The target is the ENTH domain-containing protein from Phytophthora kernoviae.

Target sequence: MNRQVLAEATSLHDGPVPVYLMEEIANTSKASARDAEKIADFMLGRLNKSNLNVKLKALQIISFCIREGGPAFTEAIREEEQELSAYLRT

Starting nanobody, numbered sequentially along the chain: DVQLVESGGGLVQPGGSLRLSCAASESIDDDDIMAWYRQGPGEQRELVAVILEDGFKFYADSVKGRFTISRDNAKNMVYLLMSNLRPEDTAVYYCNRLGQEPWGQGTQVTVSS

Predicted structure:
């Protein structure tokens, strides 16, 4: 998946994330575990941006890909949550 | 449309704790994203914590390790447990899905010595 496409999908431009882009991202994540990990990393990075609109678009894409994008994407996202939970328990 | 009503705010000393509640007027079983936001005096609204339908959680760096988001779909509730509160946590806290209008009235949290 081209990083420029991911950047455009989470851009500052007004309007919702187009469904056809979310479907393309989800299908890419189903077809390749490597791409699923890259997409997950990119979206998690977008959540750290200061702009709320970018964060909300990233959340929309993450949620869509968990439902439609196959197990590799979900596993990549869960690894970050599990690492945080383990850290907080120590 | 679903209405989300925030409650549980108040005045607390630094280091204190509060639990915020978000009551939904309709079922949230199928809602993929529920989140807490906050807006301090003269600031823009910021994302604080997110919980996805499958239980994944994400936190702003400024609150990691201090705040815990949870949801109870059977009761149509979302919670934010805030611990070790600091003066910079002073804000109106809002519950929302993806930051969509309309926002609720929010619940005021004031952390002051």
């Amino acid at each position: 998946m081209n990083r420029q496409v991911l950047a455009e999908a989470t851009s500052l431009h007004d309007g919702p994330v187009p469904v056809y882009l979310m479907e393309e991202i989800a299908n890419t994540s189903k077809a390749s575990a490597r791409d699923a990990e890259k997409i997950a990393d990119f979206m998690l990075g977008r959540l750290n941006k200061s702009n709320l609109n970018v964060k909300l678009k990233a959340l929309q894409i993450i949620s869509f890909c968990i439902r439609e994008g196959g197990p590799a994407f979900t596993e990549a996202i869960r690894e970050e949550e599990q690492e945080l939970s383990a850290y907080l328990r120590t | 449309d679903v209405q989300l009503v925030e409650s549980g705010g108040g005045l607390v000393q630094p280091g204190g704790s509060l639990r915020l509640s978000c009551a939904a007027s309709e079922s949230i079983d199928d809602d993929d994203i529920m989140a807490w936001y906050r807006q301090g005096p003269g600031e823009q609204r910021e994302l604080v914590a997110v919980i996805l339908e499958d239980g994944f959680k994400f936190y702003a760096d400024s609150v990691k390790g201090r705040f815990t988001i949870s949801r109870d779909n059977a009761k149509n509730m979302v919670y934010l447990l805030m611990s070790n509160l600091r003066p910079e946590d002073t804000a109106v806290y809002y519950c929302n899905r993806l930051g969509q209008e309309p926002w609720g009235q929010g619940t005021q949290v004031t952390v002051s010595s």

All structures and binding changes here were computed, not measured.

Against the target, the D32→Y/V50→M/K57→H variant was predicted to perform far worse than the reference, initially the starting nanobody. Binder V50 had rested on target L59, K57 had grazed target E81, and D32 had no steady partner. Methionine may have crowded L59, but without a reliable docked model the cause stayed open.

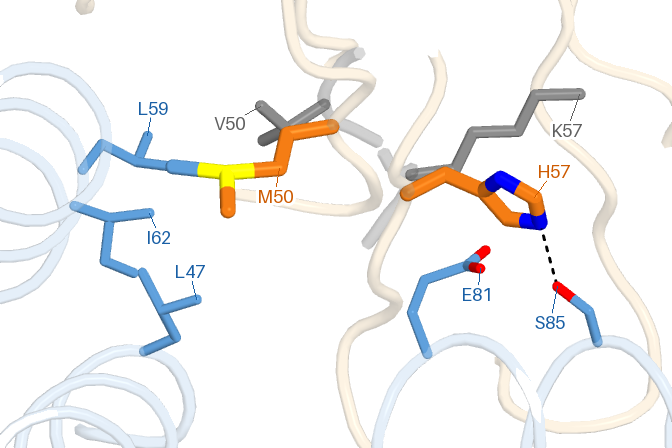
V50→M and K57→H near target L47, L59, I62 and E81, with old side chains gray, new ones orange and target residues blue. In every panel, a dashed line is a polar contact in that particular model; some don't hold up in repeat predictions, and the text doesn't count them.

Swapped into the reference, L52→V/G99→L impaired predicted binding. Binder L52 in CDR2 had only brushed target I62 and I66, and G99 in CDR3 had brushed target L56. The variant could not be placed confidently, so the contacts offered no explanation.

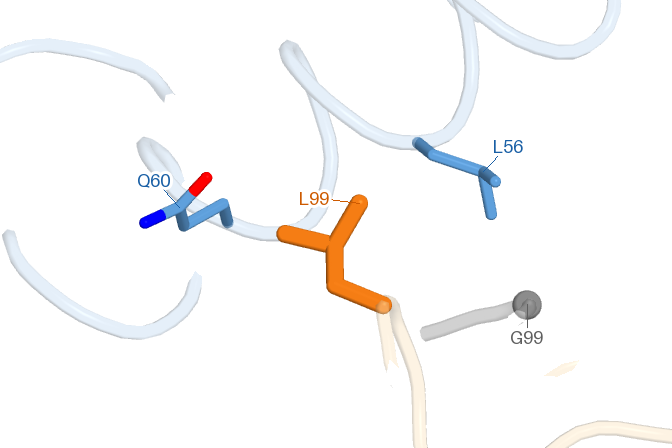
G99→L, overlaid on the reference pose, beside target L56 and Q60.

Variant L52→V/E53→A/G99→L behaved as an improved binder in the prediction and became the reference. Binder V52 sat against target S63, and L99 against target L56. Where E53 had lacked a steady partner, A53 nestled against target S63, I66 and R67, its backbone hydrogen-bonding to S63. Binder D54 also gained a salt bridge to target R67. Only E53→A separated this variant from the previous one, so it made the difference in this background, probably by letting the loop approach the helix closely.

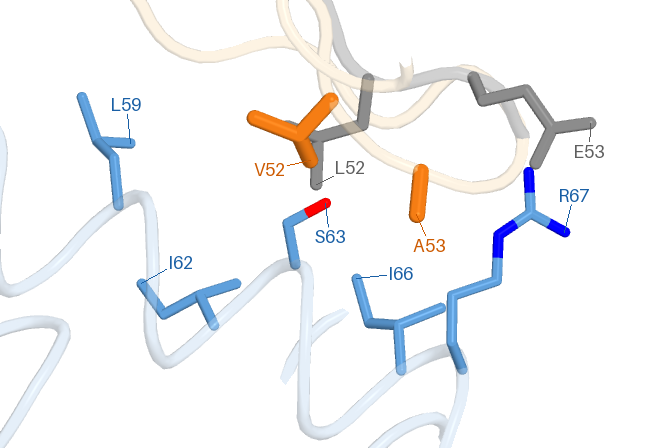
E53→A and L52→V beside target L59, I62, S63, I66 and R67.

With F56→Y/F58→W in place, the target was predicted to be engaged far worse than by the reference. Binder F56 had lain against target I66, T74, I77, R78 and E81, and F58 against target L47, L59 and I62. No dependable pose emerged; an added hydroxyl and a larger ring may have suited these largely hydrophobic sites poorly.

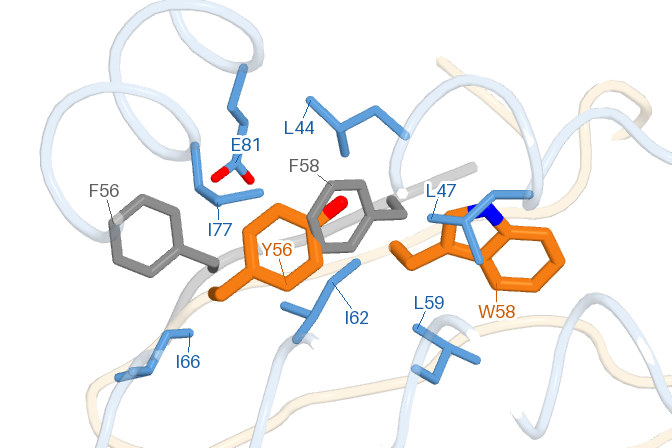
F56→Y and F58→W among target L44, L47, L59, I62, I66, I77 and E81.

Upon F58→I/L98→F/L99→P, the complex was expected to form far less readily. The changes removed the binder's ring at 58 and replaced both CDR3 leucines covering target L56, one with a backbone-constraining proline. Any of these could have disturbed packing, and the docking was too uncertain to say which.

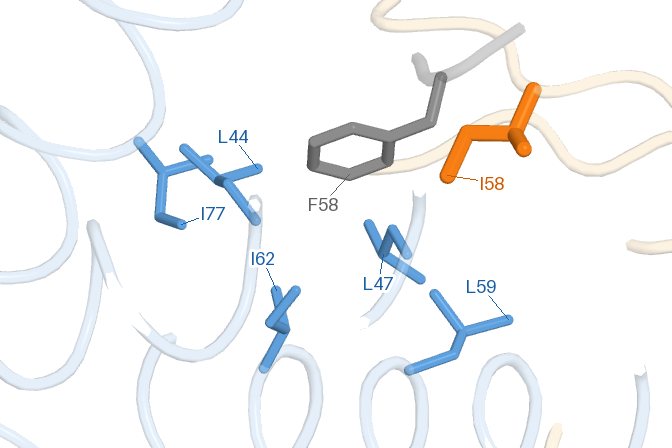
F58→I beside target L44, L47, L59, I62 and I77.

The I33→V/K57→H variant was modelled as performing far worse than the reference. Binder I33 in CDR1 had contacted target Q60 and S63, whereas the shorter valine scarcely reached S63. Histidine, like lysine, only grazed target E81. CDR2 also lost contacts with target I62, I66 and R67, suggesting that the whole loop had loosened.

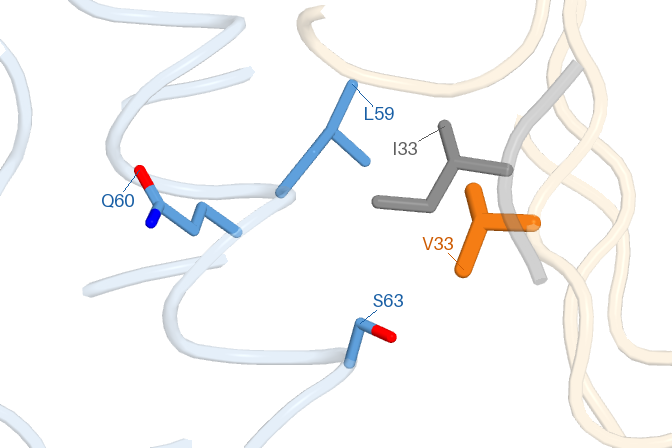
I33→V beside target L59, Q60 and S63.

Introducing I33→Q/V50→L sharply impaired predicted binding. The binder's contacts with target Q60 and S63 now depended on a polar side chain, and its contact with target L59 on a bulkier one. Either might have fitted poorly, but there was no trustworthy pose to check.

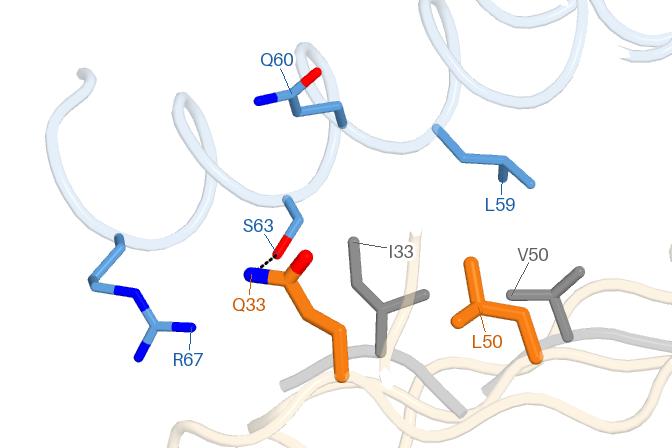
I33→Q and V50→L near target L59, Q60, S63 and R67.

Variant D32→R/V52→N/Y59→H behaved as a severely compromised binder in the calculation, and its placement was uncertain. In the reference, binder D32 formed a salt bridge with target R67, while V52 touched target S63 and Y59 touched target L88. Arginine could have repelled R67, though the other two changes may also have cost packing.

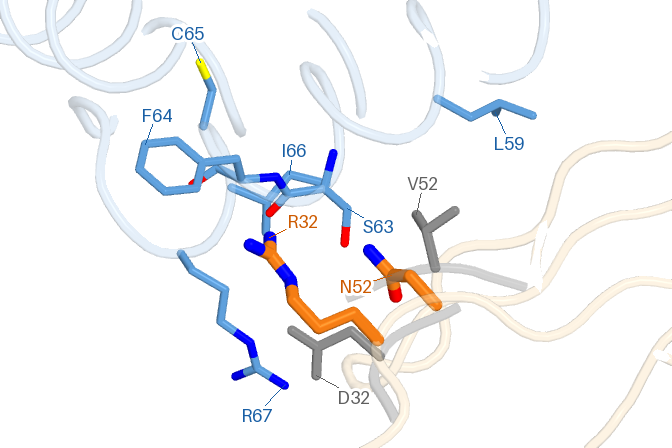
V52→N and D32→R, overlaid on the reference pose, near target L59, S63, I66 and R67.

With I33→D/K57→Y/Y59→M, modelled engagement was worse than with the reference. Binder D33 hydrogen-bonded to target S63 and paired with target R67, but the pose shifted. A53 lost its hold on S63, D54 its salt bridge, and M59 the contact tyrosine had made with target L88. Y57 still only skimmed target E81. The new polar bonds apparently did not repay those losses.

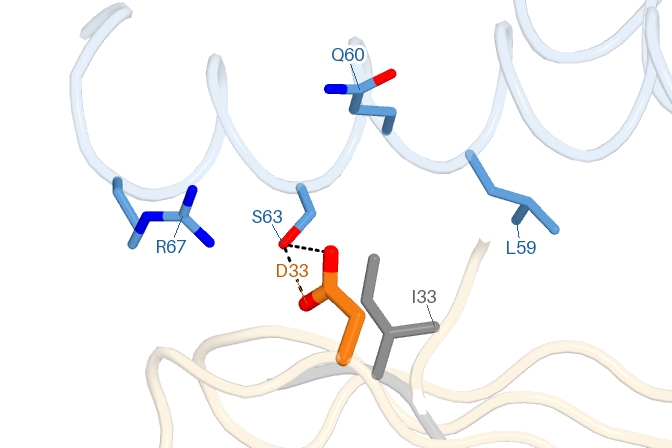
I33→D beside target L59, Q60, S63 and R67.

Upon V52→I/L99→D, the complex was predicted to form about as readily, and the reference was kept. Binder I52 added target I62 to its S63 contact, and D99 still lay against target L56 despite its charge. Binder F58 lost I62 and D54 lost its bridge to target R67. Either both positions were tolerant, or gains and losses cancelled.

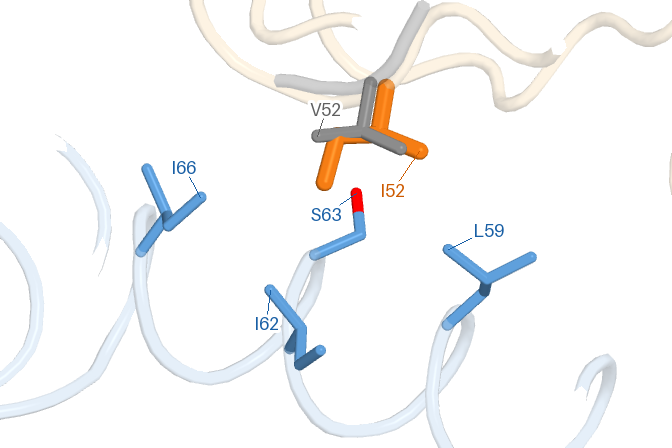
V52→I beside target L59, I62, S63 and I66.

The I33→K/D54→N/L99→R variant performed far worse than the reference in the prediction. It removed binder D54's charge pairing with target R67 and added positive charges where the binder had met target Q60, S63 and L56. Repulsion near R67 was plausible but, with no credible pose, remained a guess.

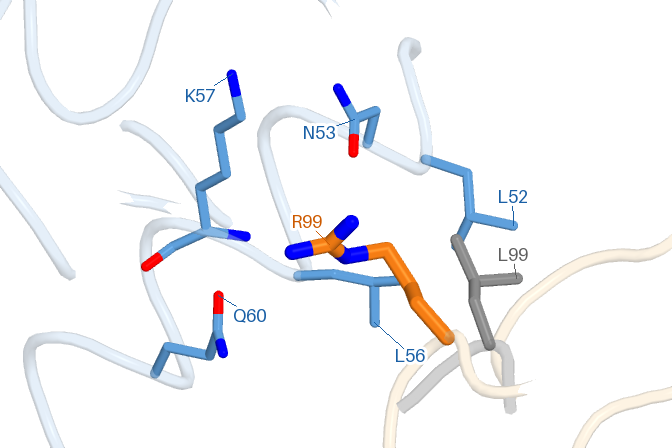
L99→R, overlaid on the reference pose, near target L52, N53, L56, K57 and Q60.

Placed in the reference, D54→G/L98→I boosted predicted binding, and this variant became the new reference. Binder I98 kept leucine's contact with target L56 and added Q60, while L99 reached target P16. G54 gave up the salt bridge to target R67 and hardly touched I66, but binder D31 now paired with R67. Better CDR3 packing, a more flexible CDR2 turn or both could have been responsible.

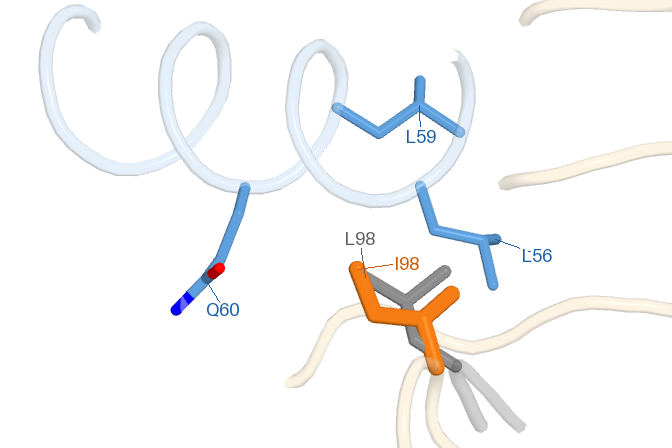
L98→I beside target L56, L59 and Q60.

Variant A53→D/F58→W was computed to be a much poorer binder. Binder D53 lost alanine's backbone hydrogen bond to target S63 and only brushed I66 and R67. W58 contacted target L47 and K55 rather than L44, L47 and L59, and F56 slid from target T74 and R78 toward L44 and L47. The larger side chains seemed to have displaced CDR2.

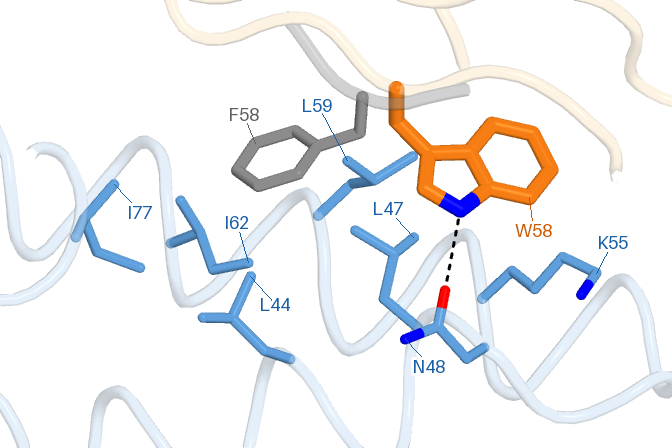
F58→W among target L44, L47, K55, L59, I62 and I77.

With G54→S/F56→Y/K57→N in place, predicted engagement fell far below that of the reference. Binder Y56 gained a hydrogen bond to target R78 but lost the phenylalanine's contacts with I66 and T74. N57 lost the backbone hydrogen bond to target E81, S54 had no steady partner, and A53 came away from target S63 and R67. The new bond was apparently a poor trade for a well-seated loop.

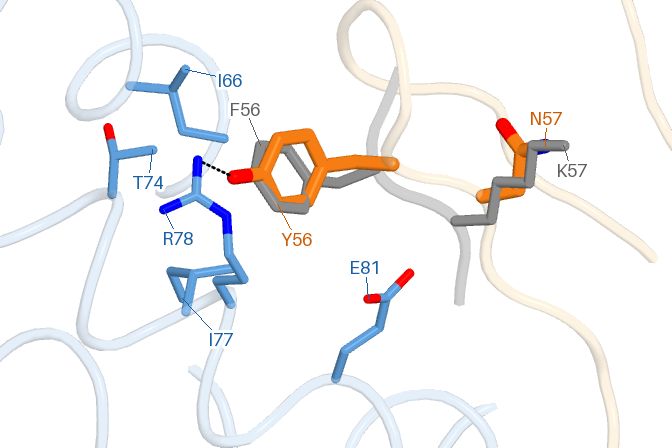
F56→Y and K57→N near target I66, T74, I77, R78 and E81.

Upon I33→M/F56→Q/I98→M, the complex was expected to form much less readily. Binder M33 moved from target S63 to L59 and Q60. Q56 kept only target I66 and I77, and M98 lost its hold on target L56 and Q60. Flexible chains probably filled these sites less well than the ring and branched side chains had.

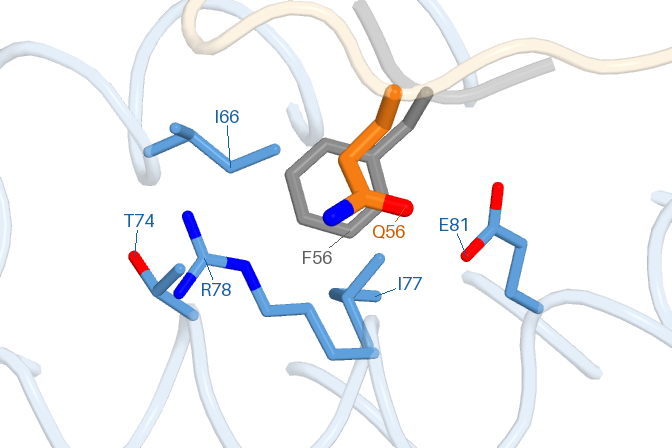
F56→Q beside target I66, T74, I77, R78 and E81.

Against the target, the A53→G/F56→L variant was predicted to perform far worse than the reference. Binder G53 lost the hydrogen bond to target S63 and barely met I66, while L56 retained only target I77 and R78. Binder G54 gained a backbone bond to R78, but K57 lost its bond to target E81. Both smaller side chains likely left gaps.

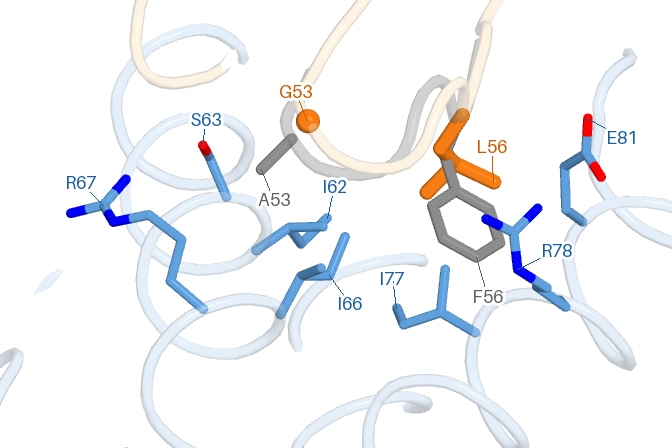
F56→L and A53→G near target S63, I66, R67, I77, R78 and E81.

The best design overall carried L52→V/E53→A/D54→G/L98→I/G99→L. It was predicted to bind far better than the start, with moderate confidence in the modelled interface.

Final sequence: DVQLVESGGGLVQPGGSLRLSCAASESIDDDDIMAWYRQGPGEQRELVAVIVAGGFKFYADSVKGRFTISRDNAKNMVYLLMSNLRPEDTAVYYCNRILQEPWGQGTQVTVSS

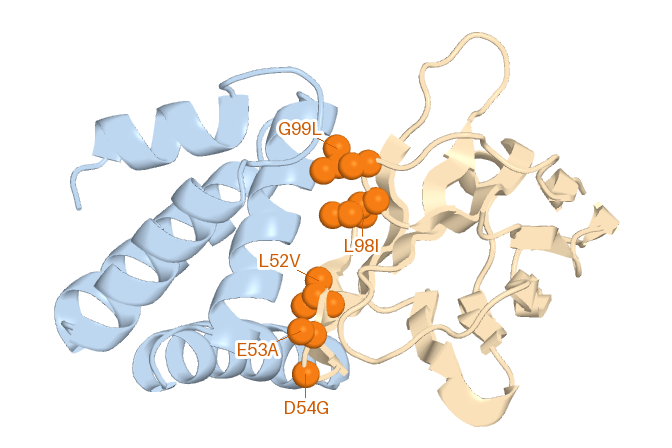
The final complex, target pale blue and binder pale orange, with side chains that differ from the start as orange spheres.

The predictions favored close, mostly hydrophobic packing on the target's helices, led by CDR2. The clearest preference was alanine at binder position 53, with its backbone bonded to target S63. Phenylalanine was favored at 56, against target I66, T74, I77 and R78, and at 58, against target L44, L47 and L59. Every variant replacing either ring fared far worse, although always alongside other changes.

Around that core, the favored binder had I33 and V52 on target S63, V50 on target L59, and K57's backbone bonded to target E81. Binder I98, L99 and framework residues Y37 and L47 covered target L56. An acidic partner for target R67 recurred, but it did not have to be at 54. Isoleucine at 52 and aspartate at 99 were tolerated together.

The predictions argued against acidic residues or glycine at 53, tryptophan at 58, added positive charge near target R67, and new polar bonds bought at the expense of CDR2 packing.